A phenylalanine sits exposed on a helix near the end of the target, a response regulatory domain-containing protein from the Bacteroidota/Chlorobiota group. Next to it lie a hydrophobic patch and the open edge of a beta sheet. The starting design, a 93-residue minibinder, laid a helix over the patch and paired a strand with that edge. All structures and outcomes here were computed, and none was measured in an experiment.

Target sequence: MKQVQILLVEDNEGDILLTMEALEEAKIINKISVVRDGKKAMEFLMKEGEYKNETTPDLILLDINLPRKNGHEVLKFIKQEESLKQIPVIMLTTSSSENDILSSYKNYANCFITKPVDMDDFIKVVTEIESFFVSIVRLPPNKN

Starting binder: NKEVIKTVVDEIKKLKKKLKEAEENLGEDEVDDQYFLLKFPAKGQTVRIVAPAKKLRKLMAEDVEEKIITDLGGNLTLTQAAIYLFLIIQSLN

The two are predicted to dock like this:
Amino acid sequence: MKQVQILLVEDNEGDILLTMEALEEAKIINKISVVRDGKKAMEFLMKEGEYKNETTPDLILLDINLPRKNGHEVLKFIKQEESLKQIPVIMLTTSSSENDILSSYKNYANCFITKPVDMDDFIKVVTEIESFFVSIVRLPPNKN
Amino acid sequence: NKEVIKTVVDEIKKLKKKLKEAEENLGEDEVDDQYFLLKFPAKGQTVRIVAPAKKLRKLMAEDVEEKIITDLGGNLTLTQAAIYLFLIIQSLN
């Protein structure tokens, strides 16, 4: 059975732990890789250095509020690379502000999910995303 | 779940009205590259989709309700339905 590969770009230890706990509960269909900053995310996606044997993720969960390397910079890199721009990126944000949305990239749809404050709600959101992508990976190709 | 599907359809209808009003004020060509917001409040989180009008206009030609039922069986949370809608919009070129 083919695993769904998810890349989590997140530096918050609590959010990483909650995400890994939610994904462990969902059992064995998914592979989750974690990188803690934008430079590591770019190296992972380009299969450089320690990531040379990684596969391209099916989904990227990207914290917009990364310290030192802005999540918008990572999104810009992904959407400028022809081999990567088709990968869905779901941006995780602590803000419901329209300003975060306005810095999204031109000509592309963008998806933002506000991080729940409550731990159980956070786990639920991650589980919902994971289980959805398991379902969509198993769908027949679009016939349009 | 019919309530989730109804919520998605209702938000698309609201957006269609906003898009039509913008086109009447500015003309279709000027609106095509403007961005519009779909917002799906769910318990504990909100999913927001931002996309240019030209992609959203193509979305409105789709039978989104039928796609959700056919592809996913209609048993989705609002979060999952919103993410699926995002993927549909992203695939429309």

The phenylalanine is the target's F132. Each candidate was made from the template, meaning the best design so far, and compared with it.

The first candidate carried L87K, and predicted binding was far weaker. On the binder's interface helix, L87 had nestled among the target's P88, F132 and F133. Lysine left these behind and touched I136 instead. A charged group is costly to bury in such an oily spot, which probably explains the damage.

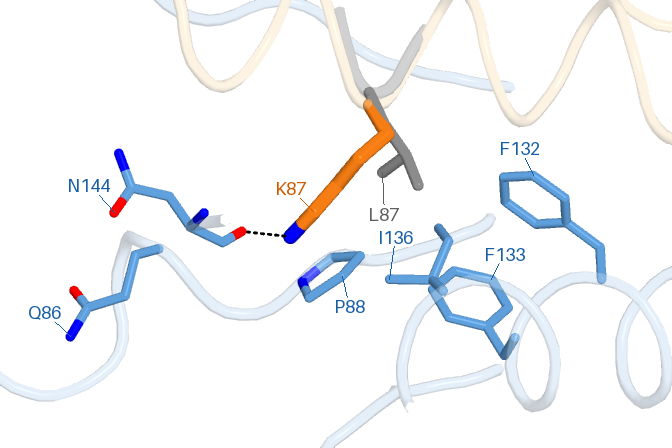
L87K near target P88, F132, F133 and I136, with the old side chain in gray, the new one in orange and target residues in blue. In every panel, a dashed line is a polar contact in that particular model; the description keeps to bonds found in a majority of the models.

Pairing R48N with L87Y made the design less likely to bind, by the model. On the binder's pairing strand, asparagine kept the backbone hydrogen bond to target F112 but lost arginine's reach to I101 and the backbone of S95 through S97. Tyrosine at 87 met the target's P88 and I136 and, like lysine, gave up F132 and F133. Either mutation could have been responsible, and neither was kept.

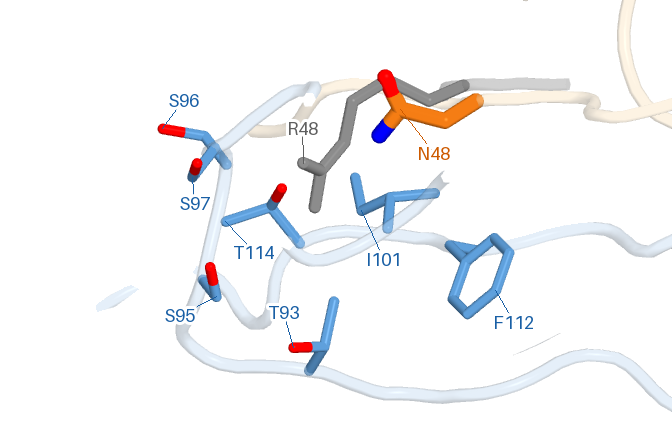
R48N with target S95, S96, S97, I101 and F112.

Y84I left predicted binding about the same. This tyrosine on the interface helix had rested against the target's F132 and I136, while isoleucine reached only F132. A smaller hydrophobic group seemed to suffice, although contacts also shifted elsewhere. The starting design remained the template.

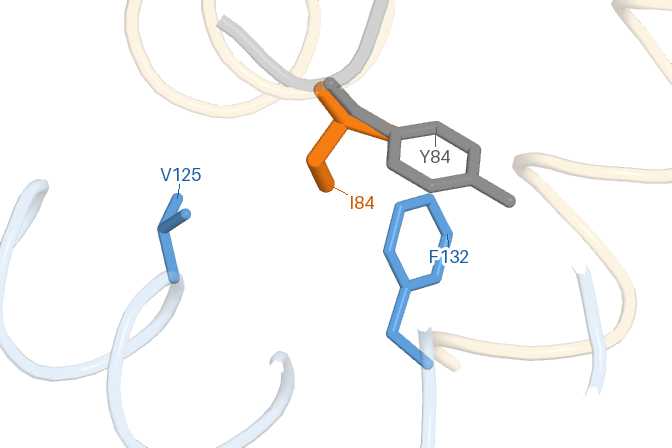
Y84I beside target V125 and F132, with the old binder laid onto the new pose.

With I83L, the design was about as likely to bind, by the model. Binder I83 pointed into the hydrophobic patch, meeting the target's I90, I113, I129, F132 and F133. Leucine lost I113 and F133 but held the rest, apparently filling the space well enough with the same volume in a different shape.

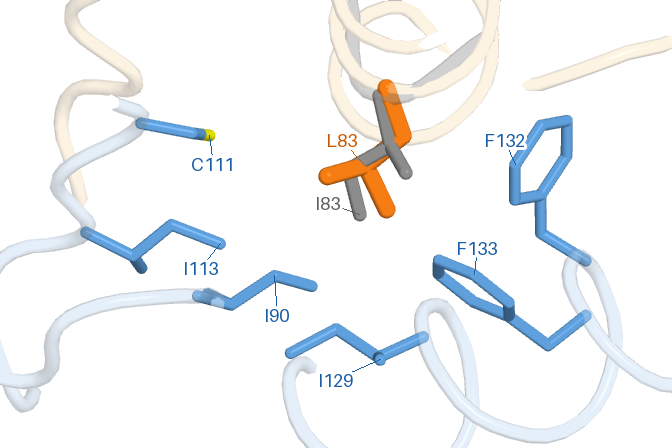
I83L among target I90, I113, I129, F132 and F133.

R48Y and L72F together gave stronger predicted binding. On the pairing strand, tyrosine retained arginine's contacts with target I101 and F112 and its hydrogen bond to the S96 backbone. On a neighboring binder helix, L72 had touched only the target's F132, whereas phenylalanine extended to I136 and L139. Binder L76 also settled against F132. Fuller coverage of this nonpolar surface is a plausible cause, but the mutations were not tested separately. This candidate became the template.

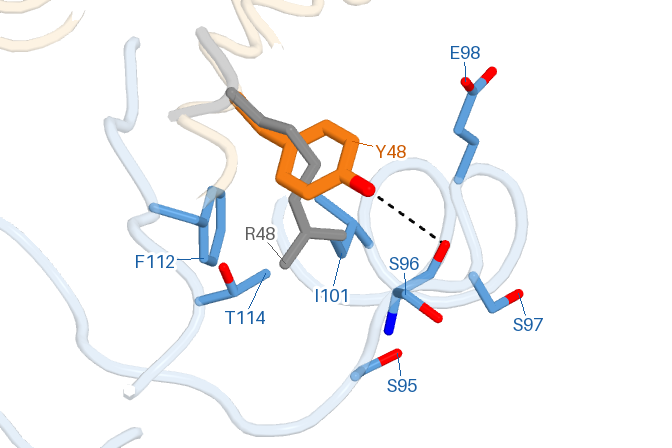
R48Y with target S96, E98, I101 and F112.

Q45T made the design more likely to bind, by the model. At the start of the pairing strand, glutamine had leaned on the target's I113 and V125. Threonine stayed against V125 and formed hydrogen bonds with both the backbone and side chain of target T114. Nearby, binder K43 gained a salt bridge to target D121. Threonine's branched shape suits a beta strand, so it may have steadied this end while placing a hydroxyl close to the target. The mutation joined the template.

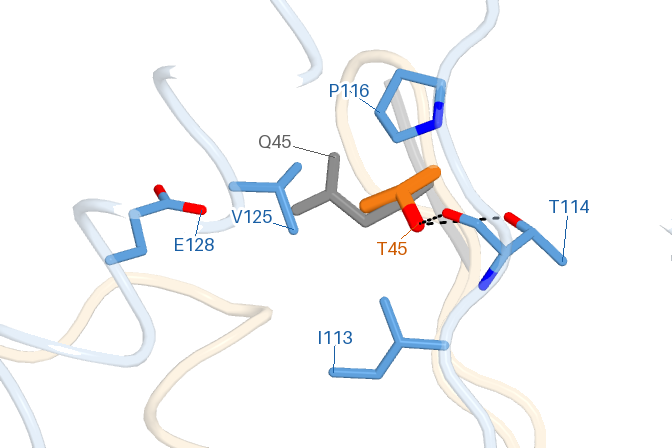
Q45T near target I113, T114, P116 and V125.

G44Y brought no real change in predicted binding. The glycine, in the binder loop before that strand, had only grazed the target's P116 and D121. Tyrosine lay against D121 and K124, but the binder lost its K43 salt bridge and some hydrogen bonding to target T114. The gains and losses may have cancelled.

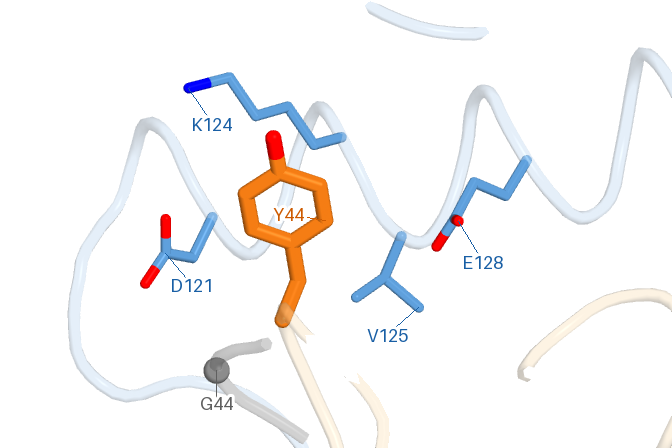
G44Y beside target D121, K124, V125 and E128.

After Y48L, predicted binding held steady. Leucine preserved the strand pairing with target F112 and touched F112 and S96, while dropping tyrosine's contacts with I101 and T114 and its hydrogen bond to S96. An aromatic ring therefore seemed unnecessary here. That hints, without proving it, that L72F mattered in the earlier pair. The template kept Y48.

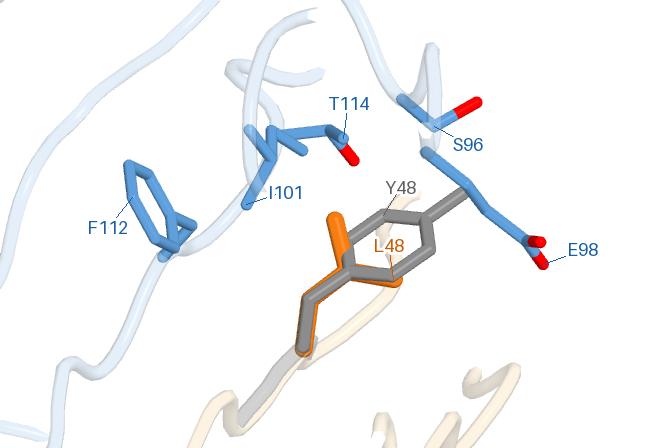
Y48L with target S96, I101, F112 and T114.

A candidate combining L37V and T46M was no more or less likely to bind, by the model. On the binder's first strand, shortening L37 to valine kept target L102 within reach but not E98. Position 46 bonded to target T114 through its backbone, which methionine could supply just as threonine had.

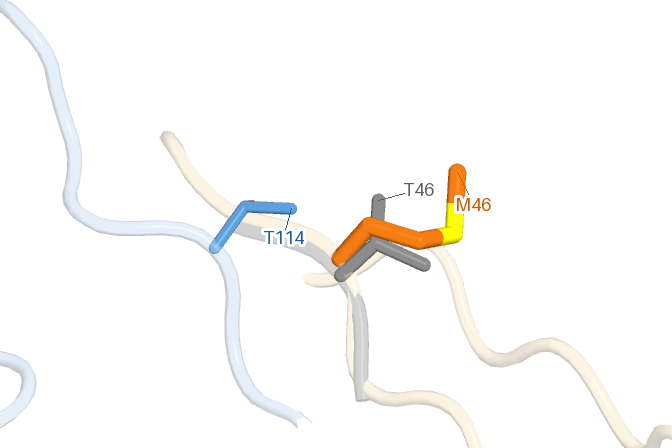
T46M next to target T114.

Y84F with F86I weakened predicted binding. Both lay on the interface helix. Phenylalanine at 84 kept the target's F132 and lost I136, while isoleucine at 86 touched the same A109, N110 and C111 as the ring it replaced. Hydrogen bonds from binder T77 to target E128 and from binder Q90 to target Q86 also disappeared. Since Y84I had shed I136 harmlessly in an earlier template, reduced bulk at 86 is the likelier culprit, though it was never isolated. The pair was dropped.

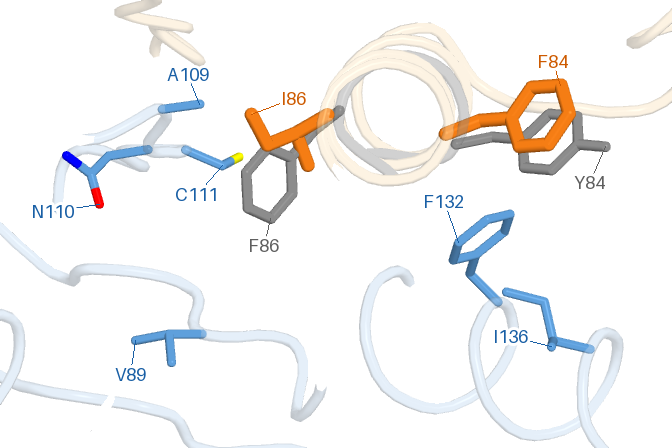
F86I and Y84F with target A109, N110, C111, F132 and I136.

For K55N plus T77M, predicted binding was level with the template. Binder position 55, on another helix, made no lasting contact with the target in either form. In the loop before the interface helix, methionine still lay against target E128 but could not reproduce threonine's hydrogen bond to it, suggesting that this bond was dispensable.

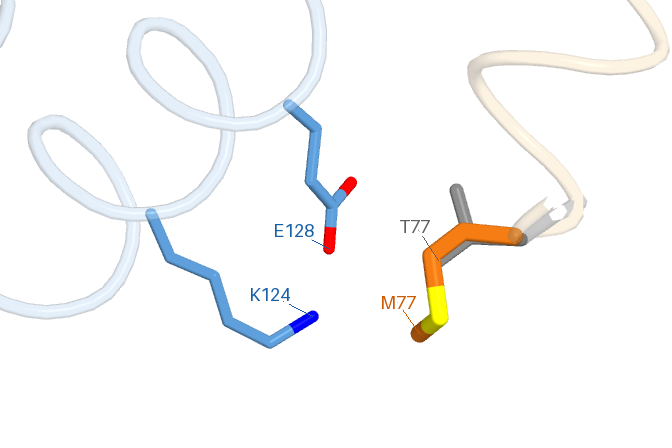
T77M near target K124 and E128.

Y35Q combined with G44Y left the design about as likely to bind, by the model. On the binder's first strand, Y35 had hydrogen-bonded to the backbone of the target's K106, N107 and Y108. Glutamine bonded to the Y105 backbone instead and still touched K106. Tyrosine at 44 again met target D121 and K124 as the binder's K43 salt bridge gave way. Both changes looked like even trades.

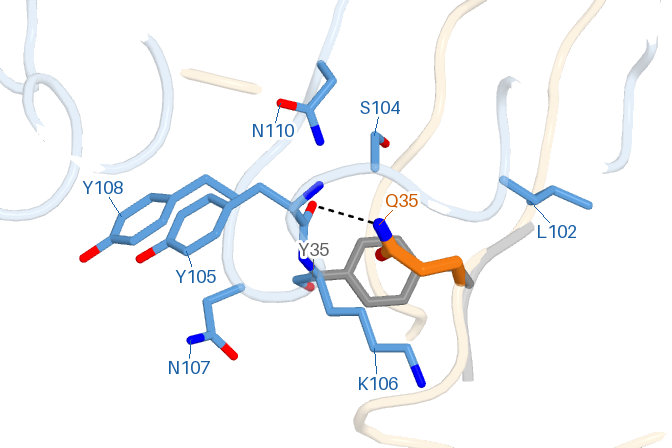
Y35Q beside target Y105, K106, N107 and Y108.

Predicted binding was much the same with I49N and V50L, both on the pairing strand. Position 49 only brushed the target before and after. Leucine at 50 kept the backbone bond to target N110 and added contact with Y105 and F112, while the binder's A51 and F86 slipped off target A109, perhaps offsetting the gain.

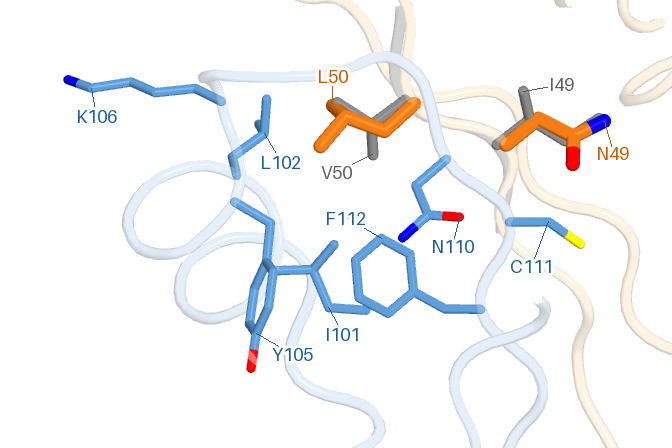
V50L and I49N with target Y105, N110, C111 and F112.

V50N had no appreciable effect on predicted binding. Asparagine retained valine's backbone pairing with target N110, added a further hydrogen bond to that residue and touched L102. Meanwhile, binder Y48 lost its bond to target S96. With polar and nonpolar side chains both tolerated, position 50 appeared to contribute mainly through its backbone.

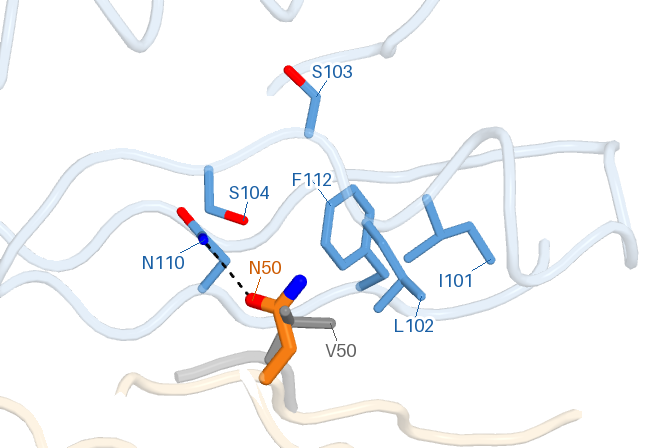
V50N near target L102, N110 and F112.

The candidate with K55A and Q90M matched the template in predicted binding. Binder position 55 again stayed clear of the target. Near the end of the interface helix, methionine exchanged glutamine's hydrogen bond to the target's Q86 backbone for nonpolar contact with P88, seemingly of similar worth.

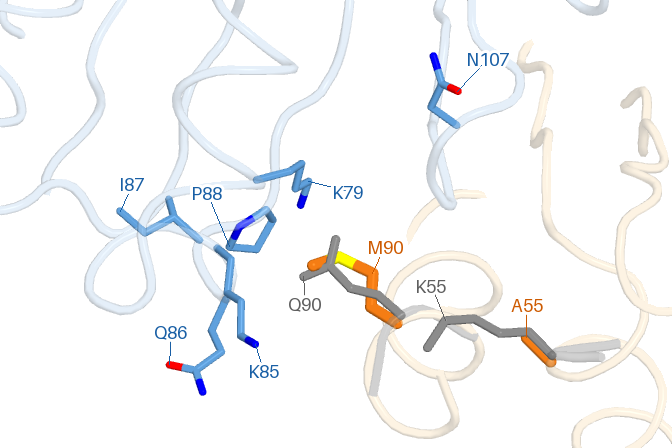
Q90M and K55A with target Q86, I87, P88 and N107.

Y35P made the design neither more nor less likely to bind, by the model. Proline gave up tyrosine's hydrogen bonds to the target's K106 to Y108 loop and sat against L102 and Y105. The binder's V50 and P52 also met Y105. Proline often disrupts strands, so its tolerance was surprising, though the new hydrophobic contacts may have compensated.

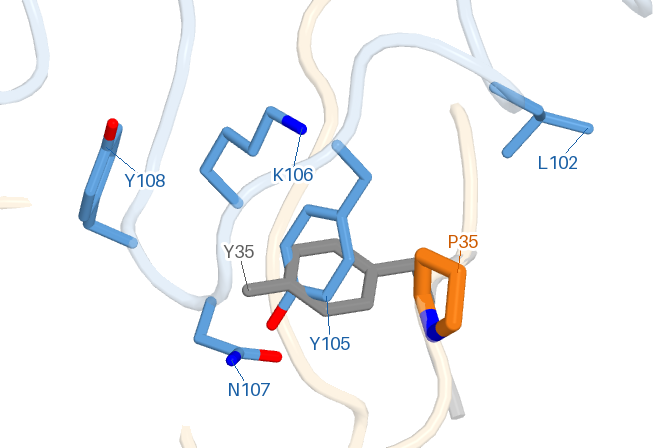
Y35P beside target L102, Y105, K106 and N107.

On its own, Y35Q left predicted binding essentially unchanged. Glutamine still rested on target K106, but this time a hydrogen bond to S104 replaced tyrosine's bonds to the loop backbone. This part of the target seemed to accept several arrangements.

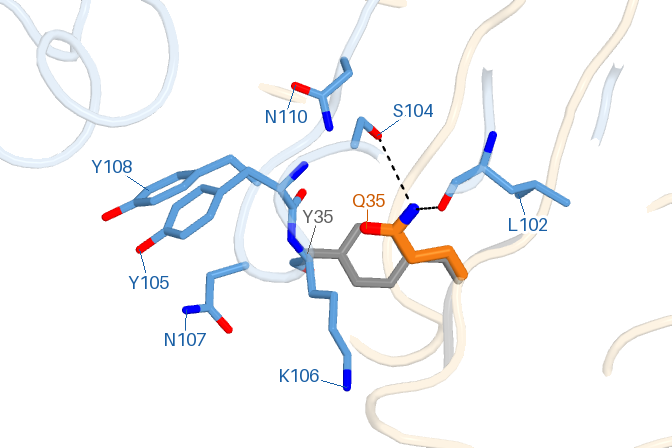
Y35Q with target S104, K106, N107 and Y108.

The best design overall was the template carrying Q45T, R48Y and L72F. Its predicted binding was far stronger than that of the starting design, and its interface was modelled with confidence.

Final binder: NKEVIKTVVDEIKKLKKKLKEAEENLGEDEVDDQYFLLKFPAKGTTVYIVAPAKKLRKLMAEDVEEKIITDFGGNLTLTQAAIYLFLIIQSLN

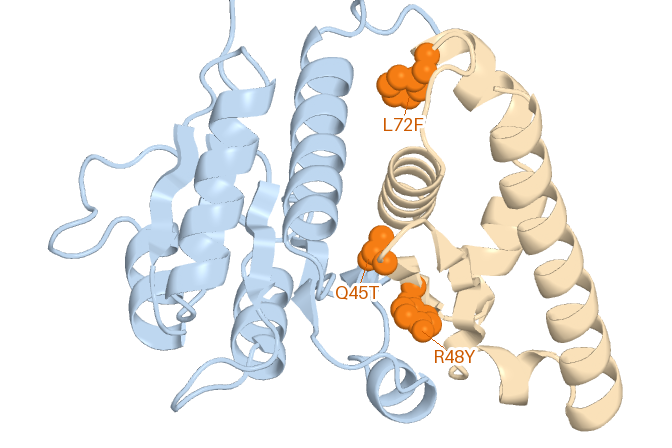
The whole final complex, with the target in pale blue, the binder in pale orange and side chains that differ from the start as orange spheres.

Against this target, the predictions favored hydrophobic cover around F132. That meant leucine at binder position 87, isoleucine or leucine at 83, and a nonpolar surface at 84, where tyrosine and isoleucine both served. Phenylalanine at 72 extended the cover toward target L139 and was favored in company with Y48. Lysine at 87 was the clearest thing to avoid. Tyrosine at 87, asparagine at 48 and isoleucine in place of F86 also deserve caution, although each was tested only within a pair.

The other half of the interface was a strand paired with the backbone of the target's N110, F112 and T114. Here the predictions favored threonine at binder position 45, within hydrogen-bonding reach of T114, and accepted tyrosine or leucine at 48 against F112. Binder positions 35, 37, 44, 46, 49, 50, 55, 77 and 90 tolerated the substitutions tried, but new contacts there brought no predicted gain. What the model preferred was a well-paired strand beside a closely fitting, uncharged surface over the target's hydrophobic patch.